# Antibody replacements at the surface of an S4 domain protein

The surface covered by the binder combined nonpolar side chains on a few strands, a short helix, and a loop in which hydrophobic and acidic residues lay side by side. It belonged to an RNA-binding S4 domain-containing protein from Pseudomonadota, and the binder was an antibody Fv. All structures and binding outcomes described here were computed, and none came from an experiment.

Target sequence: MRLDRFLCCARIVKTRGQAQDMAESGHVRIDGRAVNKAATPVRIGCVIAFATPGGYVRALRIAALPVRRGPSEEARACYDELIENARAPAPSVDAASARA

Starting design: VH: QVQLVQSGAEVKKPGSSVKVSCKASGGTFSNYTISWVRQAPGQGLEYLGYIQPLYGVTRYNQKFKGRVTITADKSTSTAYMELSSLRSEDTAVYYCARLRYPGDSPDYGAYWGQGTMVTVSS VL: DVVMTQSPLSLPVTLGQPASISCRSSQSLLIYEGISLLYWFQQRPGQSPRRLIYKASDRASGVPDRFSGSGSGTDFTLKISRVEAEDVGVYYCMQDTEFPMTFGQGTKLEIK

Structure prediction before any mutation:
């Protein structure tokens, strides 16, 4: 499944255009590797890590691949959160964002 | 807040199967993966696999491939782990657990069931 | 599978003294800069495991501040600054960077 489609279907972002921008930003890591292509393949078990606009790092493990951008219940079940305090500031985010 | 309550202890003969239940309460059952972990007497922890209850997606540790089946019933908020072709080395306490956080949820707790002793003996 | 190696496996400690447990992984646990998916669990006698530390160094809710975690990548340490009687039990490190989750062998902490 394409990274940008997953981000949109899992409701990480609101639109497919926002998902493309995020995936191409260089601020996303898949299984620890920086990526910059919207079409990057993702699979069940992949870890997606990224900085939020608020400066927090989120780490999501794909638990299921959605077939559509459905209701919030479907989106929440697509991934597990791996970081307990996902909304807290993460100082390393700016350094990772600048290089990717 | 989330509570995981498991079925009672079982004694089984070699070659048979066991099915352990794990009933969740105090949360939204479909929003998180449920993991299964075992511990042989006096030994460490060993991961079996998980299920995502909404999608029915499972993953199994290859060490147990072909012998472990994990299922869920959303209507009863209950997960199940079945281990087949039992051997004496399968004697262990079996735990269900939520070891990752639900998507978009304020509940970041880790929760373990009380454990289910399974004894395999002749 | 990612192999997790703990040392020591047995740790007798005098009450009030510090304790230190090492955990080494066979591969890097980094999923983002500064973030390793390394966890520490405590299992008191007769109880289910309890999470102490996540993200290598962050204490879970309700965990006393005498517990601290450190390390990144492959080398990690759990420290207890002053051991109390309630700290008796087995301590496990765990990784969740690659499936399956894998645990260290455990370190049994006992009071001398």
């Amino acid at each position: 499944m394409r990274l940008d489609r997953f981000l949109c279907c899992a409701r990480i972002v609101k639109t497919r255009g926002q998902a493309q921008d995020m995936a191409e930003s260089g601020h996303v890591r898949i299984d620890g590797r920086a990526v910059n292509k919207a079409a990057t393949p993702v699979r069940i078990g992949c870890v997606i890590a990224f900085a939020t606009p608020g400066g927090y790092v989120r780490a999501l493990r794909i638990a299921a691949l959605p077939v559509r951008r459905g209701p919030s219940e479907e989106a929440r079940a697509c991934y597990d959160e791996l970081i307990e305090n996902a909304r807290a500031p993460a100082p390393s985010v700016d350094a990772a964002s600048a290089r990717a | 807040q989330v509570q995981l309550v498991q079925s009672g202890a079982e004694v089984k003969k070699p070659g048979s199967s066991v099915k352990v239940s794990c009933k969740a309460s105090g949360g939204t059952f479909s929003n998180y993966t449920i993991s299964w972990v075992r511990q042989a007497p006096g030994q460490g922890l060993e991961y079996l696999g998980y299920i995502q209850p909404l999608y029915g997606v499972t993953r199994y540790n290859q060490k147990f491939k072909g012998r472990v089946t994990i299922t869920a019933d959303k209507s009863t908020s209950t997960a199940y782990m079945e281990l087949s072709s039992l051997r004496s080395e399968d004697t262990a306490v079996y735990y269900c657990a939520r070891l990752r956080y639900p998507g978009d949820s304020p509940d970041y707790g880790a929760y373990w069931g009380q454990g289910t002793m399974v004894t395999v003996s002749s | 599978d990612v192999v997790m190696t703990q040392s020591p496996l047995s740790l007798p400690v005098t009450l009030g003294q510090p304790a230190s447990i090492s955990c080494r992984s066979s591969q890097s646990l980094l999923i983002y800069e500064g973030i390793s998916l390394l966890y520490w669990f405590q299992q008191r006698p007769g109880q289910s495991p309890r999470r102490l530390i996540y993200k290598a160094s962050d204490r879970a809710s309700g965990v006393p501040d005498r517990f601290s975690g450190s390390g990144s990548g492959t080398d990690f340490t759990l420290k207890i600054s002053r051991v109390e009687a309630e700290d008796v039990g087995v301590y496990y490190c765990m990784q969740d960077t690659e499936f399956p989750m894998t645990f260290g062998q455990g370190t049994k902490l006992e009071i001398k």

Numbering runs sequentially along each chain, without an antibody scheme. Binder residues are marked VH or VL, and unmarked residues belong to the target.

At the start, CDR-H2 lay against the helix around Ala77, CDR-H3 followed the stretch from Asp80 to Glu84, and CDR-L1 covered Val47, Ala49, Phe50 and Val57. A script chose the replacements, and each step was built on and compared with the best design so far, called the reference.

## Step 1: VH D104S

VH Asp104, in CDR-H3, formed a salt bridge with Arg76. With serine there, the design came out about level in the prediction, and the reference stayed. The serine hydrogen-bonded to Tyr79, which may have offset the lost charge pair.

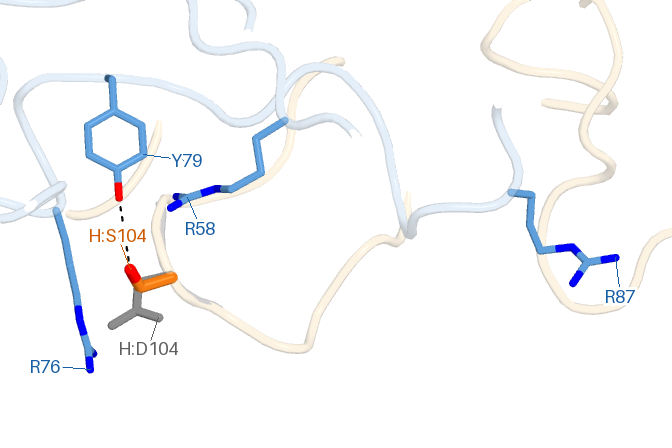
VH D104S near Arg76 and Tyr79, with the old side chain gray, the new one orange and target residues blue. These views use one predicted model apiece and draw its polar contacts as dashes; the description keeps to bonds found in a majority of the models.

## Step 2: VL E33P

VL Glu33, in CDR-L1, only grazed Arg29. Proline was expected to help, and this design became the reference. Its ring rested against Arg29, while VH Leu54 gained contact with Glu74. The glutamate had apparently made little use of its charge, and proline may have steadied the loop by restricting its backbone.

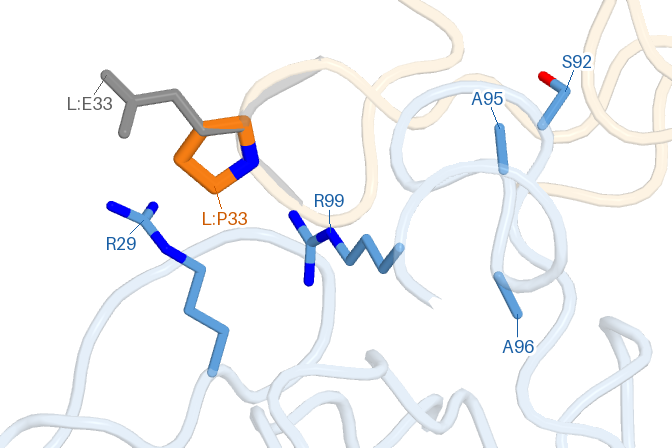
VL E33P with target residues including Arg29, Ala95 and Arg99.

## Step 3: VH L54V

VH Leu54, in CDR-H2, lay against Glu74 and Ala77. The valine variant came out behind in the prediction and was dropped. The shorter side chain reached only Ala77. VH Thr33 also lost its packing against Asp80, and VL Tyr39 its hydrogen bond to the Leu82 backbone, suggesting a looser fit beyond the replaced residue.

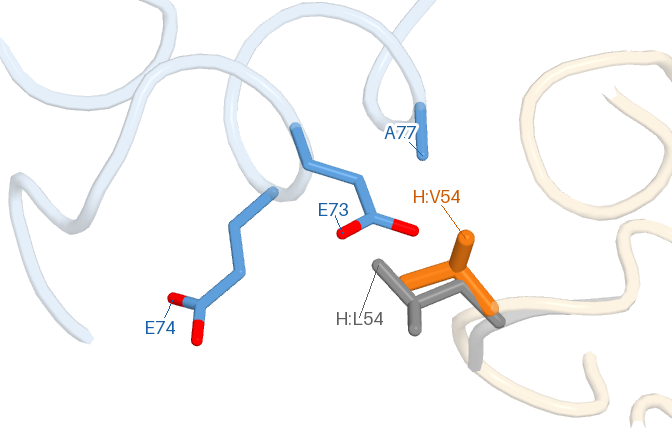
VH L54V beside Glu73, Glu74 and Ala77.

## Step 4: VH N31D and VL L37Y/Y54R

VH Asn31 in CDR-H1 brushed Glu73, Arg76 and Ala77, VL Leu37 in CDR-L1 touched Leu82, and framework residue VL Tyr54 touched Glu84. Replacing all three made binding far less likely, by the model, and none was kept.

VH Asp31 formed a salt bridge with Arg76 and VL Arg54 another with Glu84, while VL Tyr37 still met Leu82. However, VH Thr33 lost Asp80 and VH Gln52 lost Ala63. New charge pairs did not ensure a better design, and the contacts singled out no one cause.

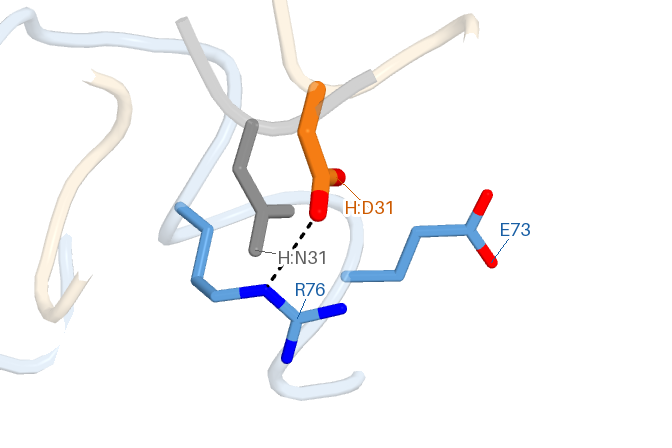
VH N31D near Glu73 and Arg76.

## Step 5: VH V57M/Y101N and VL Y32L

VH Val57 in CDR-H2 touched Ile44 and Ala64. VH Tyr101 in CDR-H3 lay along Glu81 to Glu84, pairing backbones with Glu81, and VL Tyr32 in CDR-L1 covered Arg29, Ala49, Phe50 and Val57. Together the replacements were expected to hurt, so the reference stood.

In a shifted pose, VH Met57 met Ala77, VH Asn101 hydrogen-bonded to the Leu82 backbone, and VL Leu32 missed Phe50. Removing two aromatic rings plausibly cost packing, though their effects were not separated.

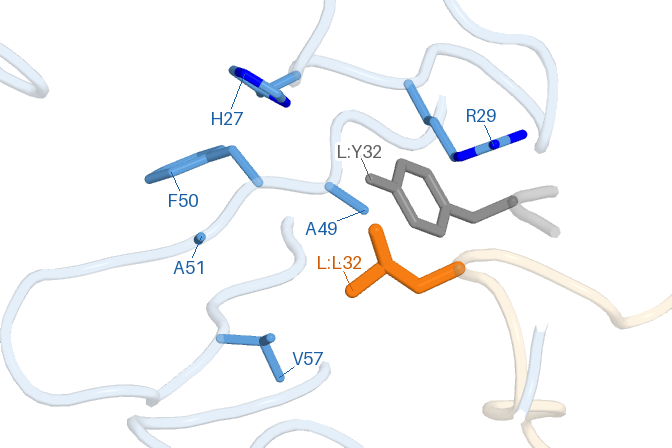
VL Y32L facing Arg29, Ala49, Phe50 and Val57.

## Step 6: VH Y55D

VH Tyr55, in CDR-H2, rested on Ala64, Ala77 and Cys78 and hydrogen-bonded to the Glu74 backbone. Aspartate came out ahead in the prediction and joined VL E33P in the reference.

It formed a salt bridge with Arg76, and the binder moved. VH Thr33 left Asp80 and bonded through its backbone to Glu84, while VH Tyr32 reached Glu84 and Ala86. The benefit probably reflected both the charge pair and the new seating.

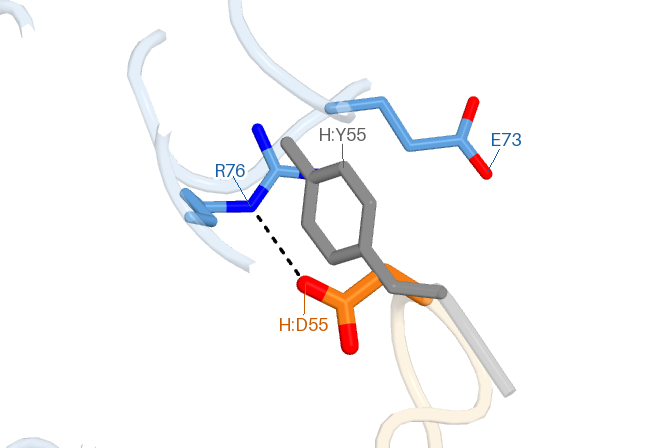
VH Y55D near Glu73 and Arg76, with the old binder laid onto the new pose.

## Step 7: VH P53L/L54P/P102T

In CDR-H2, VH Pro53 had no lasting target contact, and VH Leu54 now touched Ala95. VH Pro102 in CDR-H3 just skimmed Glu84. The triple variant was more likely to bind, by the model, and became the reference.

VH Thr102 settled against Glu84 and Ala86, and VH Gln52 gained a hydrogen bond to Asp80. Neither new CDR-H2 residue engaged the target steadily. Moving one proline and removing another may have reshaped both loops, but no single replacement could be credited.

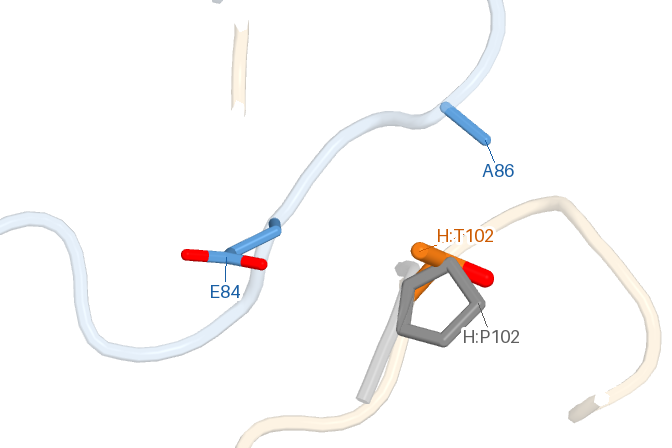
VH P102T beside Glu84 and Ala86.

## Step 8: VH Q52I/Y101F/D104P

VH Gln52 in CDR-H2 hydrogen-bonded to Asp80 and the Glu81 backbone. VH Tyr101 now touched Ile83 and paired backbones with Glu84, and VH Asp104 lay against Tyr56. The combination fell far behind in the prediction and was discarded.

The pose changed, with VH Ile52 on Ala77, VH Pro104 on Ala90, and VH Phe101 pairing backbones with Glu81. Hydrogen bonds from VH Thr33 to Glu84 and VH Tyr50 to Asp80 vanished, so disruption of this polar network was a likely cause.

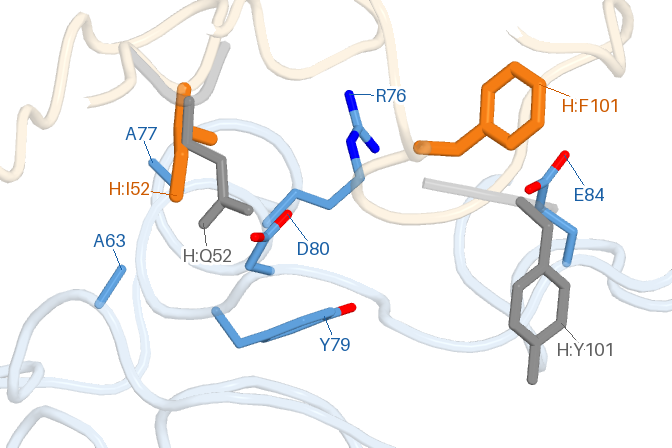
VH Q52I/Y101F near Ala77, Asp80 and Glu84, with the old binder laid onto the new pose.

## Step 9: VH R100V

VH Arg100, in CDR-H3, formed a salt bridge with Asp80, hydrogen-bonded to the Glu81 backbone and touched Leu82 and Glu84, although it sat near the like-charged Arg61. Valine was expected to hurt greatly and was not kept.

It made only glancing contacts, and the binder shifted, separating VH Thr33 from Glu84. VH Arg59 paired with Asp80 instead. Apparently neither that bridge nor relief from repulsion made up for the lost arginine's reach and bonding.

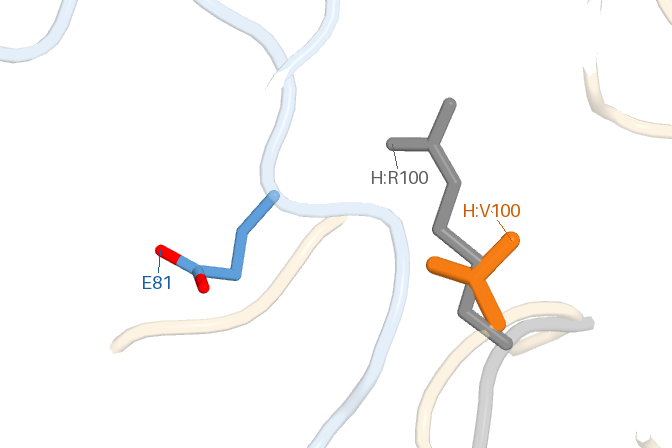
VH R100V near Glu81, with the old binder laid onto the new pose.

## Step 10: VH R100Y

The same arginine, with its bonds to Asp80 and Glu81, was replaced by tyrosine. By the model, binding became far less likely, and the reference was retained. The ring touched Leu82 in an altered pose that again cost VH Thr33 its bonds to Glu84. Taken with valine, this suggested that the position needed a long, positive hydrogen-bond donor, and that bulk alone was insufficient.

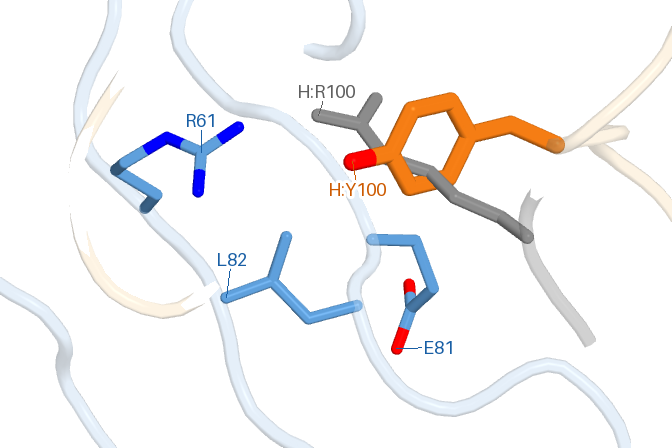
VH R100Y near Arg61, Glu81 and Leu82, with the old binder laid onto the new pose.

## Step 11: VH T102V and VL P33Q/T97W

VH Thr102 contacted Glu84 and Ala86, VL Pro33 rested on Arg29, and VL Thr97 in CDR-L3 bonded through its backbone to Arg61. The prediction put this variant far behind, and it was set aside.

VL Trp97 kept the backbone bond and reached Asp31 and Val47, but VH Val102 and VL Gln33 made only faint contact. As the binder moved, VH Tyr101 lost Ile83 and Glu84. Either the bulky indole or the weakened loop contacts could have been responsible.

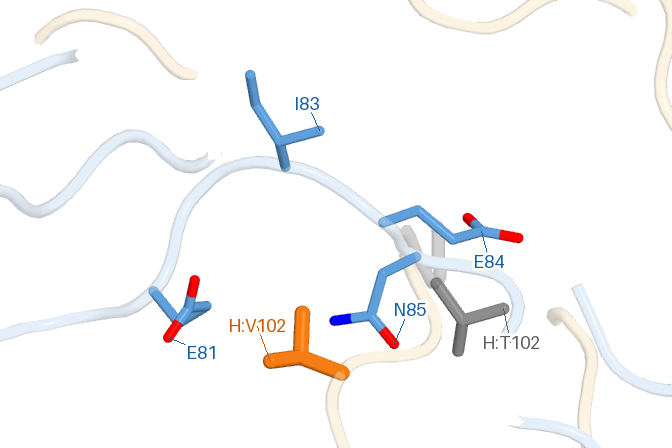
VH T102V near Glu81, Ile83, Glu84 and Asn85, with the old binder laid onto the new pose.

## Step 12: VL Y32I

VL Tyr32 still covered Arg29, Ala49, Phe50 and Val57. Isoleucine was expected to hurt, so tyrosine stayed. The new side chain touched the same residues, and VL Ile31 gained Ala49, so the contacts did not explain the result. A flat ring may fit this patch better than a branched chain.

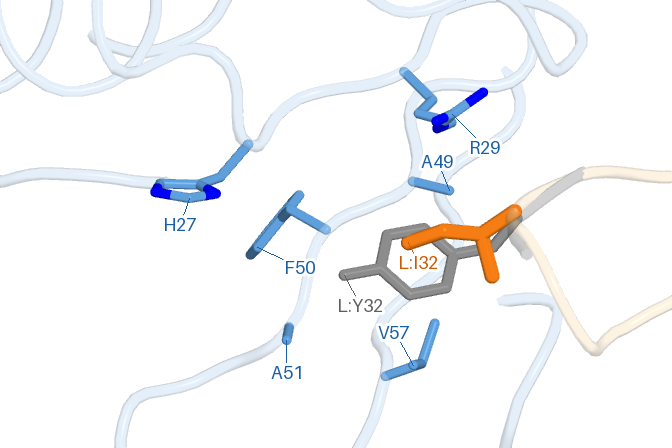
VL Y32I facing Arg29, Ala49, Phe50 and Val57.

## Step 13: VH Y50F

VH Tyr50, in CDR-H2, lay against Asp80 and hydrogen-bonded to it. Phenylalanine left the design far less likely to bind, by the model, and was rejected. The ring had no steady contact, the pose shifted, and VH Thr33 lost Glu84. Since only a hydroxyl had been removed, its bond to the carboxylate probably helped position the binder.

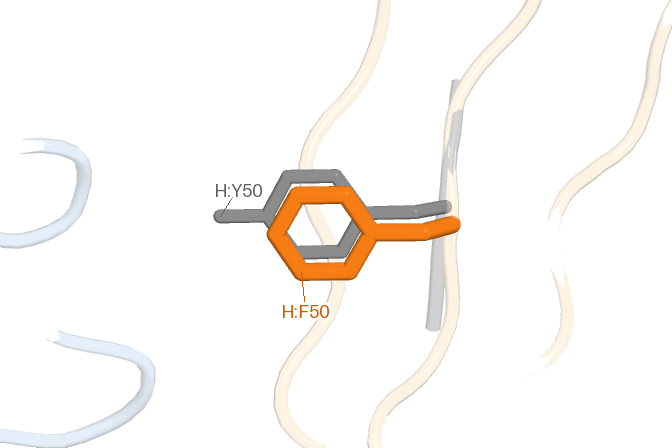
VH Y50F, with the old binder laid onto the new pose and no target residue close enough to draw.

## Step 14: VL L37R

VL Leu37 made a hydrophobic contact with Leu82. Arginine came out far behind in the prediction and was not carried forward. The binder could not be placed reliably, leaving its new contacts unknown. A long, charged side chain may have been too costly to bury against leucine.

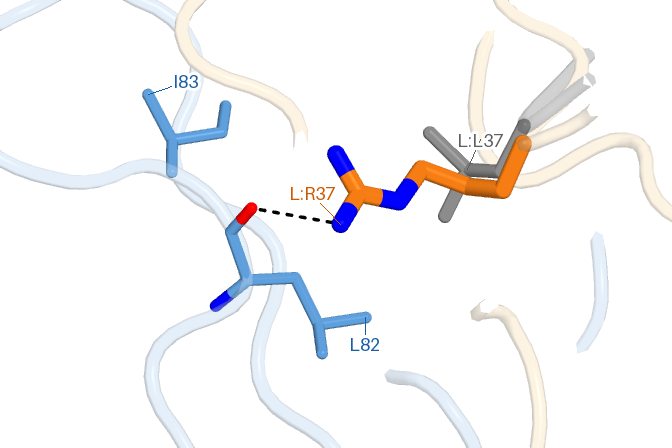
VL L37R beside Leu82 and Ile83.

## Step 15: VL Y32G

Glycine replaced the VL Tyr32 that spanned Arg29, Ala49, Phe50 and Val57. The model rated binding less likely, and the reference held. Only slight contact with Arg29 and Gly32 remained. Both glycine and isoleucine had now fallen short, consistent with a preference for a broad aromatic face.

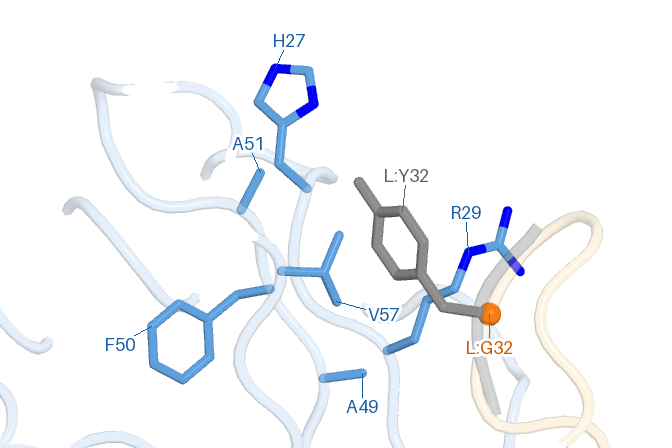
VL Y32G facing Arg29, Ala49, Phe50 and Val57.

## Step 16: VL I35S

VL Ile35, in CDR-L1, leaned on Val57. The change to serine was expected to hurt badly and was dropped. Serine made no persistent contact, probably being too short and polar to cover the valine.

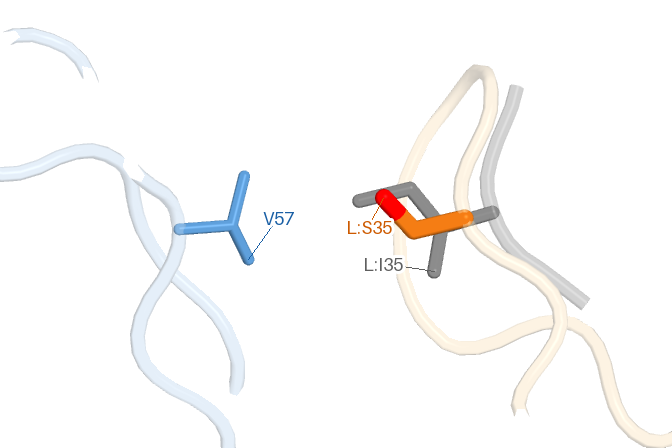
VL I35S beside Val57.

## Step 17: VH Q52Y

VH Gln52 hydrogen-bonded to Asp80 and the Glu81 backbone. Tyrosine made little difference in the prediction, leaving the reference unchanged. It found no stable partner, and VH Val57 lost Ala77. The contacts did not explain this tolerance, though VH Tyr50 and VH Arg100 may have held Asp80 well enough. Loss of the glutamine's bonds alone therefore seemed unlikely to account for step 8.

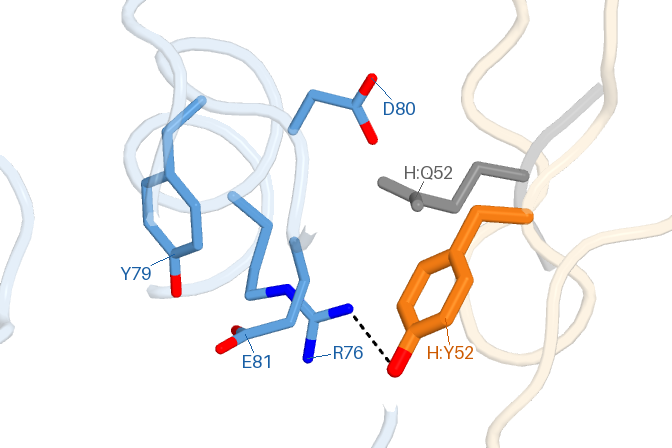
VH Q52Y near Arg76, Tyr79, Asp80 and Glu81.

## The final design: VH P53L/L54P/Y55D/P102T and VL E33P

The best design was the reference established in step 7. It came out far ahead of the start in the prediction, and its interface was modelled with confidence.

Final design: VH: QVQLVQSGAEVKKPGSSVKVSCKASGGTFSNYTISWVRQAPGQGLEYLGYIQLPDGVTRYNQKFKGRVTITADKSTSTAYMELSSLRSEDTAVYYCARLRYTGDSPDYGAYWGQGTMVTVSS VL: DVVMTQSPLSLPVTLGQPASISCRSSQSLLIYPGISLLYWFQQRPGQSPRRLIYKASDRASGVPDRFSGSGSGTDFTLKISRVEAEDVGVYYCMQDTEFPMTFGQGTKLEIK

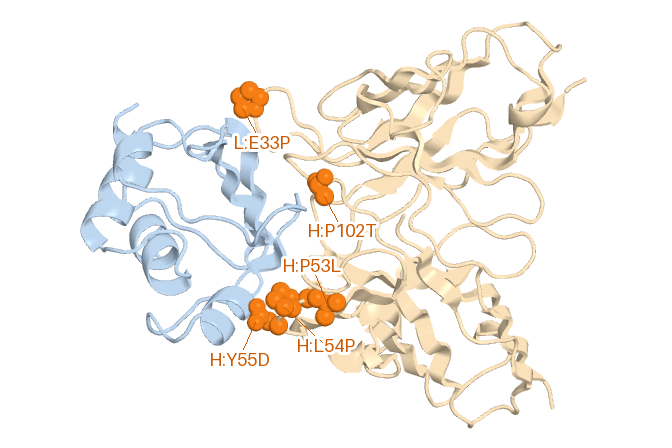
The final complex, with the target pale blue, the binder pale orange and side chains that differ from the start as orange spheres.

## What the target wanted from a binder

Along the acidic stretch from Asp80 to Glu84, the predictions favored hydrogen-bond donors, above all VH Arg100 and the hydroxyl of VH Tyr50. Glu84 was held by VH Thr33 and the backbones of VH Tyr101 and VH Gly103, with VH Thr102, favored only as part of a group, alongside. The basic residues took acidic partners: VH Asp55 for Arg76 and the untested VL Asp96 for Arg61.

On the nonpolar surface, the predictions favored aromatic VL Tyr32 over Ala49 and Phe50, VL Pro33 against Arg29, and hydrophobic VL Ile35 and VL Leu37 against Val57 and Leu82.

Serine at VH 104 and tyrosine at VH 52 were tolerated in the designs where they were tried. The predictions argued against removing the donors at VH 50 and VH 100, stripping the ring from VL 32, or placing a small polar residue at VL 35 or a positive charge at VL 37.